Side-chain swaps in a nanobody against a Listeria LXG protein

The target is an LXG domain-containing protein from Listeria, possibly just one domain of it.

Target sequence: MTRIDIAEVNHFLHELKIANQQAKTQITAIHNAITAYLQDDSLSGEAISASKGYYAATYLPLCASIKQALHVSEESLRKYITDFHSQVDSSPSAKIDAEGLYELDQKINRLENKSFRK

Starting nanobody, numbered sequentially like the target: QVQLQESGGGLVQAGSSLRLACAATGSISSIKLMGWYRQAPGKQRGMVAIITSKGNTIYADSVKGRFTISRDNAKNTVYLQMNSLKPEDTATYYCHAAVELPDDDDDDPFWYWGQGTQVTVSS

Predicted starting complex, target first:
Amino acid sequence: MTRIDIAEVNHFLHELKIANQQAKTQITAIHNAITAYLQDDSLSGEAISASKGYYAATYLPLCASIKQALHVSEESLRKYITDFHSQVDSSPSAKIDAEGLYELDQKINRLENKSFRK
Amino acid sequence: QVQLQESGGGLVQAGSSLRLACAATGSISSIKLMGWYRQAPGKQRGMVAIITSKGNTIYADSVKGRFTISRDNAKNTVYLQMNSLKPEDTATYYCHAAVELPDDDDDDPFWYWGQGTQVTVSS
Repeated sequence: MTRIDIAEVNHFLHELKIANQQAKTQITAIHNAITAYLQDDSLSGEAISASKGYYAATYLPLCASIKQALHVSEESLRKYITDFHSQVDSSPSAKIDAEGLYELDQKINRLENKSFRK
Repeated sequence: QVQLQESGGGLVQAGSSLRLACAATGSISSIKLMGWYRQAPGKQRGMVAIITSKGNTIYADSVKGRFTISRDNAKNTVYLQMNSLKPEDTATYYCHAAVELPDDDDDDPFWYWGQGTQVTVSS
């Protein structure tokens, strides 16, 4: 029961990270497009300045809040898994298996972040 | 891995000036933009001023002509010079930065907030 439950929770964490990847990519693309617009000197005037102000005031904080919410959901589940290892899994064999699962999960997280970099 | 450290807030009288600073420390490849937002009790967080890596500046209408944002790229530090302060400028001021990390396994740029520094303007 306990070992099967942690393996299922680790699988769910992996699936959650995959499901979140598209949203993170889109939010990052929106933020980067706004940043590029704010840096663009090719247009000027009061209408352009008002537009830049609106995007900076509204959409940059929104992008940051959404990305943070996605991150918090993943870290909450990771904390649960970490707390599980420290509290319930004390057998030498199960401890070795749990450490292996934890290390694999960290590697998957790095690879997922790398694939969304650009 | 990156921290934004704010300083320069305080309690001042209306008409006074303050200068806020925010230093970005840690492993940083580049900073795409830095800026200041503020939040008064019971209000939503609002943009005050932003400066881009090219030096473009954007200000909220309520602070134009009174506040000046500037940047020291060598120190990864942004400054907000606040002149002619009014009681309505009373708020917690938050530093914001969009940061690209070095040699980071192709990680996306990240967005950071400081902890906030209180500015209180009494009449």

All structures and effects here come from a model's assessment of the interface and are computed, not measured.

The first trial is Leu33Ile in the binder's CDR1, where leucine only grazes the target's His31 and Thr35. The binder ends up with better predicted binding and becomes the current lead. Ile33 rests against Thr35, perhaps because its branch lies closer to the backbone and suits that stretch of helix. The pose also shifts: the binder's Lys32 loses its hydrogen bond to target Asn32, while its Asn56 gains one to the backbone of target Gln39, and its Val99 backbone gains one to His31. The benefit may be spread across these changes.

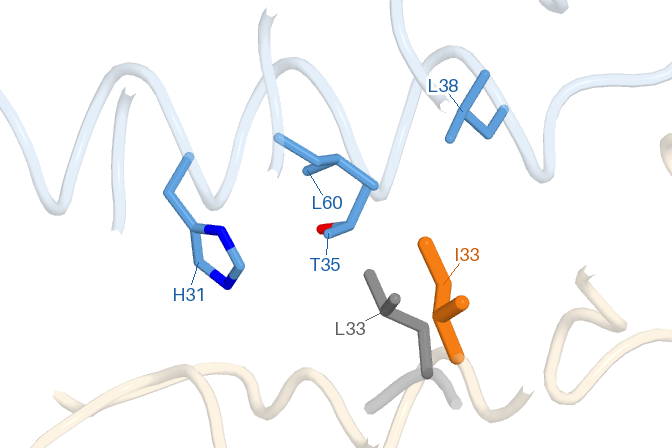
Leu33Ile beside target His31, Thr35, Leu38 and Leu60, with the old side chain gray, the new one orange and target residues blue. Each close-up shows one of several predicted models, with close polar atoms joined by dashes; the text counts only contacts that most of the models share.

Next is Glu100Arg/Asp108Gln/Phe110Tyr, all in CDR3. Glu100 brushes target Asn32, the Asp108 backbone hydrogen-bonds to Lys67, and Phe110 lies across a helical patch of Ile27, Thr28, His31, Cys63, Ala64 and Lys67. Honestly, this mutant looks like a large step backward in the prediction. The model cannot place it reliably, so there are no new contacts to read. An added hydroxyl may be awkward on that partly nonpolar patch, but no swap can be singled out.

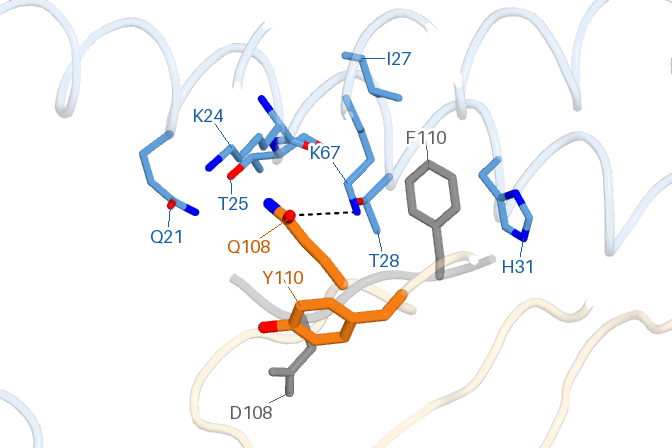
Phe110Tyr and Asp108Gln with target Gln21, Ile27, Thr28, His31 and Lys67.

Now consider Ala98Trp, at the base of CDR3, where alanine hardly reaches target His31. It is predicted to hurt binding badly. The indole leans on His31 and hydrogen-bonds to it, but the binder moves, breaking the hydrogen bonds from its Asn56 to the Gln39 backbone, its Val99 to His31 and its Asp106 to Gln21. With CDR3 arranged as it is here, the large ring seems to fit only at the expense of other contacts.

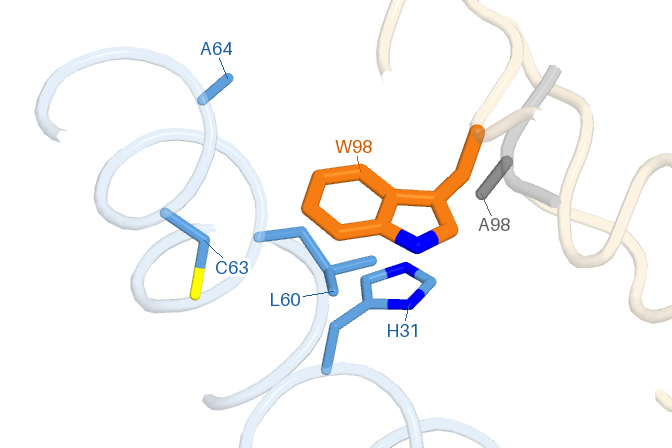
Ala98Trp with target His31, Leu60, Cys63 and Ala64.

Pro109Leu replaces a CDR3 residue that has no lasting contact with the target. Per the model, binding moves downward relative to the current lead. Leu109 settles against target His31 and Thr35, and its backbone hydrogen-bonds to Lys67. The pose changes, however, and the binder's Val99 lets go of His31 and its Asp106 of Gln21. Removing proline frees the backbone, and in this setting the rearrangement apparently costs more than leucine adds.

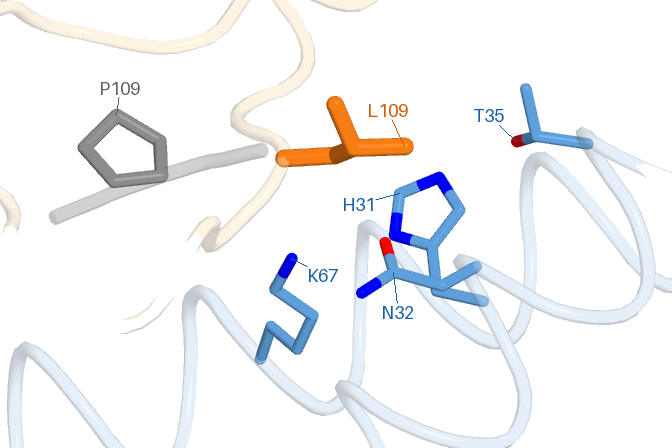
Pro109Leu with target His31, Asn32, Thr35 and Lys67, the old binder overlaid on the new pose.

In Ile33Asn/Asp108Glu/Phe110Asn, the outgoing residues are the isoleucine against target Thr35, the aspartate whose backbone bonds to Lys67, and the phenylalanine covering the patch around His31 and Ala64. Predicted target engagement is sharply reduced. Asn33 hydrogen-bonds to Thr35, Asn110 does so to Lys67, and Glu108 bonds to Gln21 and forms a salt bridge with Lys67, all in a shifted pose. These polar links probably fail to repay the lost nonpolar packing, since such groups must first shed water.

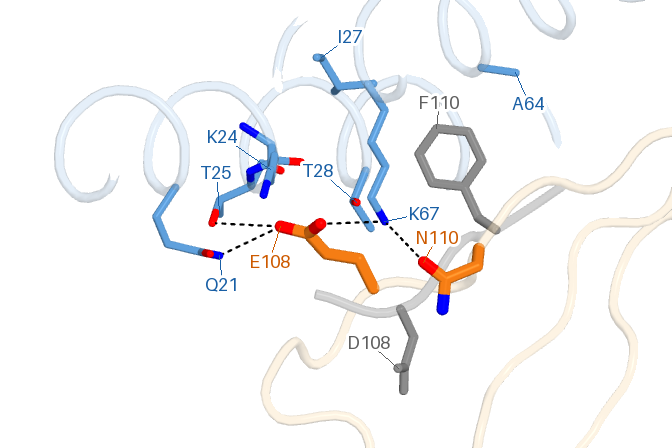
Phe110Asn and Asp108Glu with target Gln21, Lys24, Ile27, Thr28, Ala64 and Lys67.

Glu100His/Pro109Lys/Phe110Thr changes CDR3's faint contact with target Asn32, its idle proline and its broadly buried ring. For this set, the binder comes out with worse modelled binding. His100 touches and hydrogen-bonds to Asn32, Lys109 merely skims Gln68, and Thr110 keeps only His31 from the old patch. Lost coverage at position 110 is a plausible cause, though it is not tested alone.

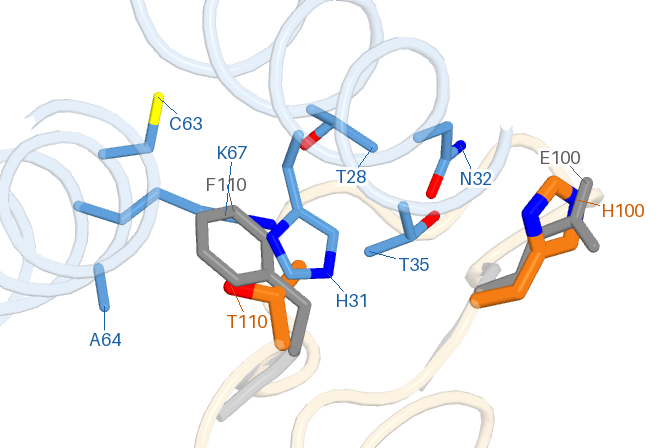
Phe110Thr and Glu100His with target Thr28, His31, Asn32, Cys63, Ala64 and Lys67.

Ile33Leu/Asn56Phe/Pro109Ser reverses the first swap and replaces the proline and a CDR2 asparagine. Ile33 contacts target Thr35, Pro109 holds nothing steadily, and Asn56 hydrogen-bonds to the backbone of Leu38 and Gln39 and to Asp41 in the adjoining loop. The mutant looks like a major setback in the model, and no dependable pose emerges. Phenylalanine cannot make the amide's hydrogen bonds, which may add to the known cost of returning to Leu33.

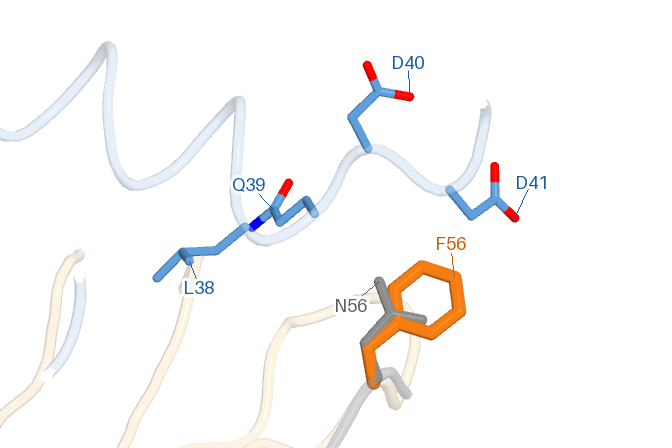
Asn56Phe with target Leu38, Gln39, Asp40 and Asp41.

Ile33Arg/Ser53Phe/Ala98Val acts on all three CDRs. The old residues lie against target Thr35, hydrogen-bond to Gln39 and graze His31, respectively. The combination does heavy harm to predicted binding, and the binder's placement is uncertain. A long charged chain at 33 and a ring in place of serine's hydroxyl could each disturb the fit along this helix, but that remains a guess.

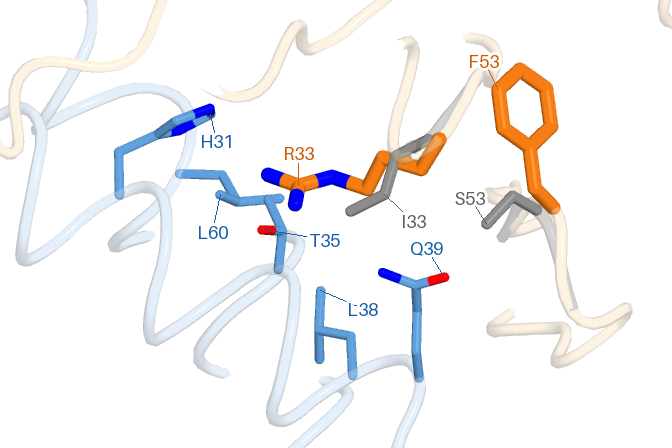
Ile33Arg and Ser53Phe overlaid on the earlier design's pose, with target His31, Thr35, Leu38, Gln39 and Leu60.

The trial of Ile33Tyr/Asp106His/Phe110Asn alters the contact with target Thr35, a CDR3 aspartate that bonds to Gln21 and through its backbone to Lys67, and the ring over the Ala64 patch. Computed binding falls relative to the current lead. Tyr33 hydrogen-bonds to His31 and reaches Leu60, but His106 and Asn110 keep only glancing contact with Gln21 and Lys67. In the altered pose, the binder's Trp111 moves onto His31 and Lys67 and leaves Leu60. The weakened CDR3 contacts likely outweigh what tyrosine adds.

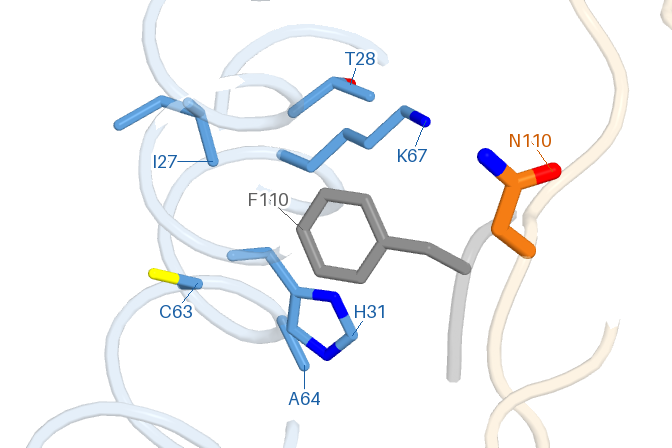
Phe110Asn with target Ile27, Thr28, His31, Cys63, Ala64 and Lys67.

Thr52Tyr/Asn56Arg/Ala98Ser replaces a CDR2 threonine nestled against target Leu38 and Gln39, the asparagine bonded to those residues and Asp41, and the alanine near His31. The expected effect on target engagement is a steep drop, with no trustworthy pose. Arginine might seem a natural partner for Asp41, but both CDR2 swaps add bulk where short side chains already reach the target, so crowding is a possible explanation.

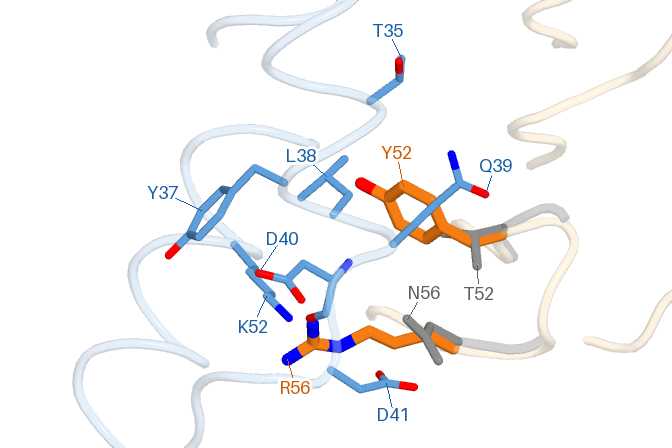
Asn56Arg and Thr52Tyr overlaid on the earlier design's pose, with target Thr35, Leu38, Gln39, Asp41 and Lys52.

In Thr52His/Glu100Thr/Asp107Leu, Thr52 starts against target Leu38 and Gln39, Glu100 just reaches Asn32, and Asp107 in CDR3 has no regular partner. The binder ends up far worse in predicted binding, and the model finds no convincing placement. Both sets that put a ring at 52 fare this way, which suggests limited room there, though other swaps accompany it each time.

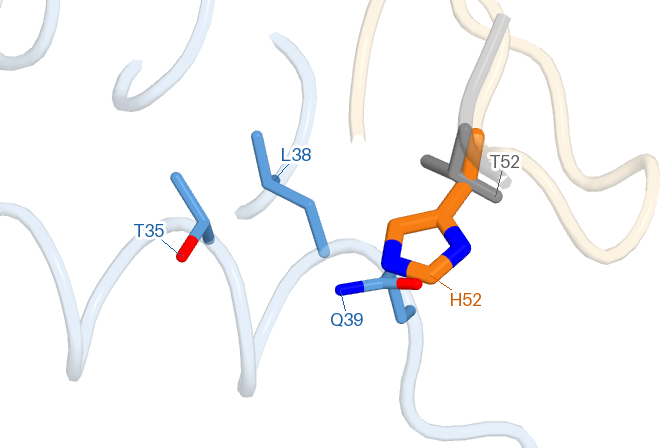
Thr52His overlaid on the earlier design's pose, with target Thr35, Leu38 and Gln39.

Lys32Asp/Pro109Leu/Trp111Asp replaces a CDR1 lysine that skims target Gln39, the unengaged proline, and a CDR3 tryptophan lying on Leu60, Pro61 and Ala64. This mutant looks like an improvement in the prediction and becomes the current lead. Asp32 hydrogen-bonds to His31 and Thr35. Leu109 covers Thr28 and His31 while its backbone bonds to Lys67, and Asp111 touches Ala64 and forms a salt bridge with Lys67. The pose shifts, giving the binder's Thr52 a hydrogen bond to Gln39 but taking its Ile33 off Thr35. Since Pro109Leu alone was unfavorable, the gain seems to need one or both aspartates, which suit a surface bearing histidine and lysine.

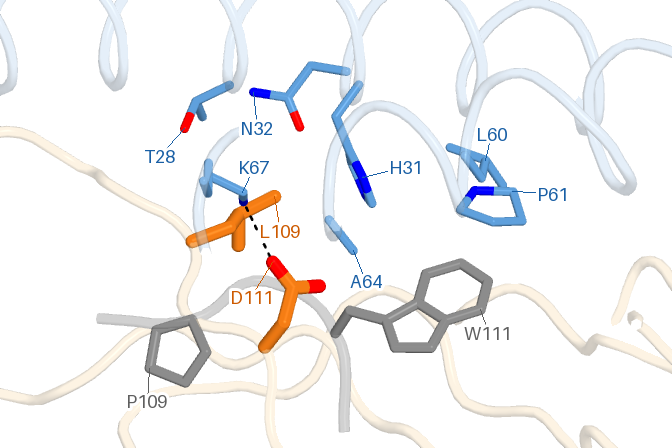
Trp111Asp and Pro109Leu with target Thr28, His31, Leu60, Pro61, Ala64 and Lys67.

On this lead, Asp32Glu/Ile50Tyr/Leu109Gln changes the aspartate bonded to target His31 and Thr35, a CDR2 isoleucine against Ala56, and the leucine on Thr28 and His31. It hurts modelled binding severely. Glu32 bonds to Gln39 instead, Tyr50 spreads over Leu38, Lys52 and Ala56, and Gln109 makes no stable contact. As the binder moves, its framework Tyr37 leaves target Pro61 and its Met47 leaves Ala56. The extra surface under tyrosine apparently cannot replace the anchors lost around His31.

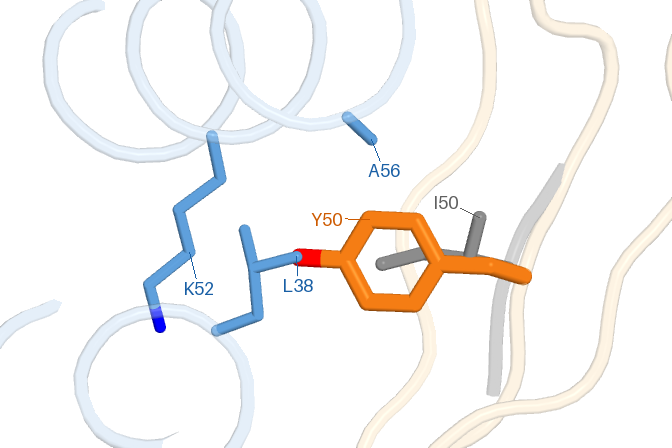
Ile50Tyr with target Leu38, Lys52 and Ala56, the old binder overlaid on the new pose.

Thr57Glu/Ala98Trp/Glu100Arg involves residues that do little in the current lead: Thr57 in CDR2 and Glu100 have no persistent contact, and Ala98 grazes target His31. According to the model, binding moves upward, and this design is the new lead. Trp98 fits against His31, Cys63 and Ala64, and Arg100 hydrogen-bonds to Asn32. Glu57 stays clear of the target, so contacts say nothing of its role. The pose holds, and the binder's Ile33 now meets Thr35 and Leu60, although its Asp111 loses the salt bridge to Lys67. Ala98Trp did badly before, so the earlier CDR3 swaps, including removal of Trp111, may have made room for it. Its own share of the gain is not isolated.

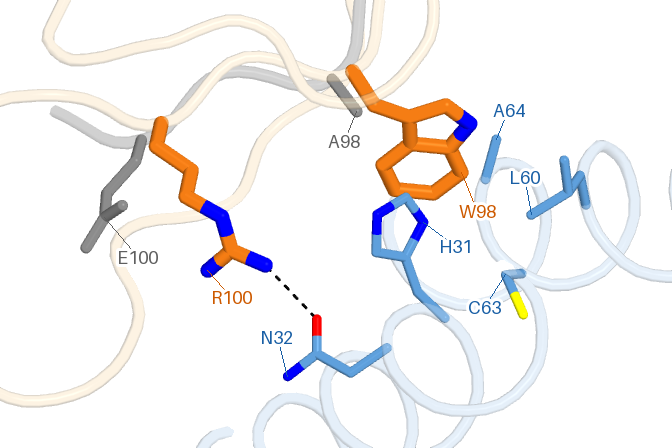
Ala98Trp and Glu100Arg with target His31, Asn32, Leu60, Cys63 and Ala64.

Asp32Lys/Trp98Ile/Asp106Pro replaces the aspartate bonded to target His31, the indole on His31, Cys63 and Ala64, and the aspartate against Gln21. Predicted engagement is greatly reduced compared with the current lead. Lys32 bonds only through its backbone, to Gln39. Ile98 touches His31 and Leu60 but misses Cys63 and Ala64, Pro106 is disengaged, and the pose slips. Losing contacts at several points together probably explains the size of the drop.

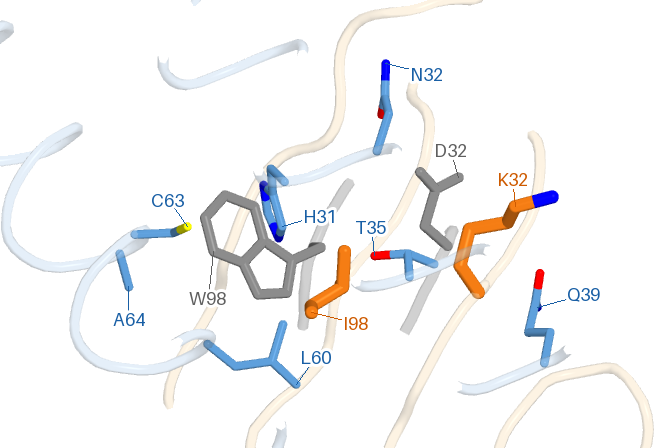
Trp98Ile and Asp32Lys with target His31, Thr35, Gln39, Leu60, Cys63 and Ala64.

The best design overall carries Lys32Asp/Leu33Ile/Thr57Glu/Ala98Trp/Glu100Arg/Pro109Leu/Trp111Asp. Its predicted binding is far better than the starting nanobody's, with moderate confidence in the interface.

Final sequence: QVQLQESGGGLVQAGSSLRLACAATGSISSIDIMGWYRQAPGKQRGMVAIITSKGNEIYADSVKGRFTISRDNAKNTVYLQMNSLKPEDTATYYCHAWVRLPDDDDDDLFDYWGQGTQVTVSS

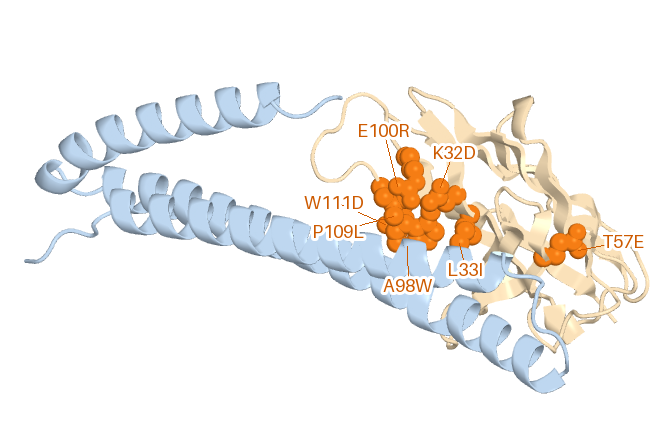
The whole final complex, with the target pale blue, the binder pale orange and side chains that differ from the start as orange spheres.

The predictions favor nonpolar cover on the target's helices around His31, with polar contacts nearby. On the binder, that means isoleucine at 33 against Thr35 and Leu60, tryptophan at 98 against His31, Cys63 and Ala64, and leucine at 109 against Thr28 and His31. Around these, a short acid at 32 bonds to His31, arginine at 100 reaches Asn32, and CDR3 aspartates at 106, 107 and 111 meet Gln21, Thr28, Lys67 and Ala64. In CDR2, the predictions favor compact polar Thr52 and Asn56 beside target Gln39 and Asp41. The binder's Met47, Ile50 and Ile58 cover target Ala56, and its Tyr37 rests on Pro61.

They disfavor sets that put bulky residues at binder positions 50, 52, 53 or 56, replace Ile33 or Phe110, or change Asp32 once it is in place, though these lessons come from combined swaps. Trp98 and Leu109 are favored only in company, as each lowers predicted binding when introduced alone on an earlier lead.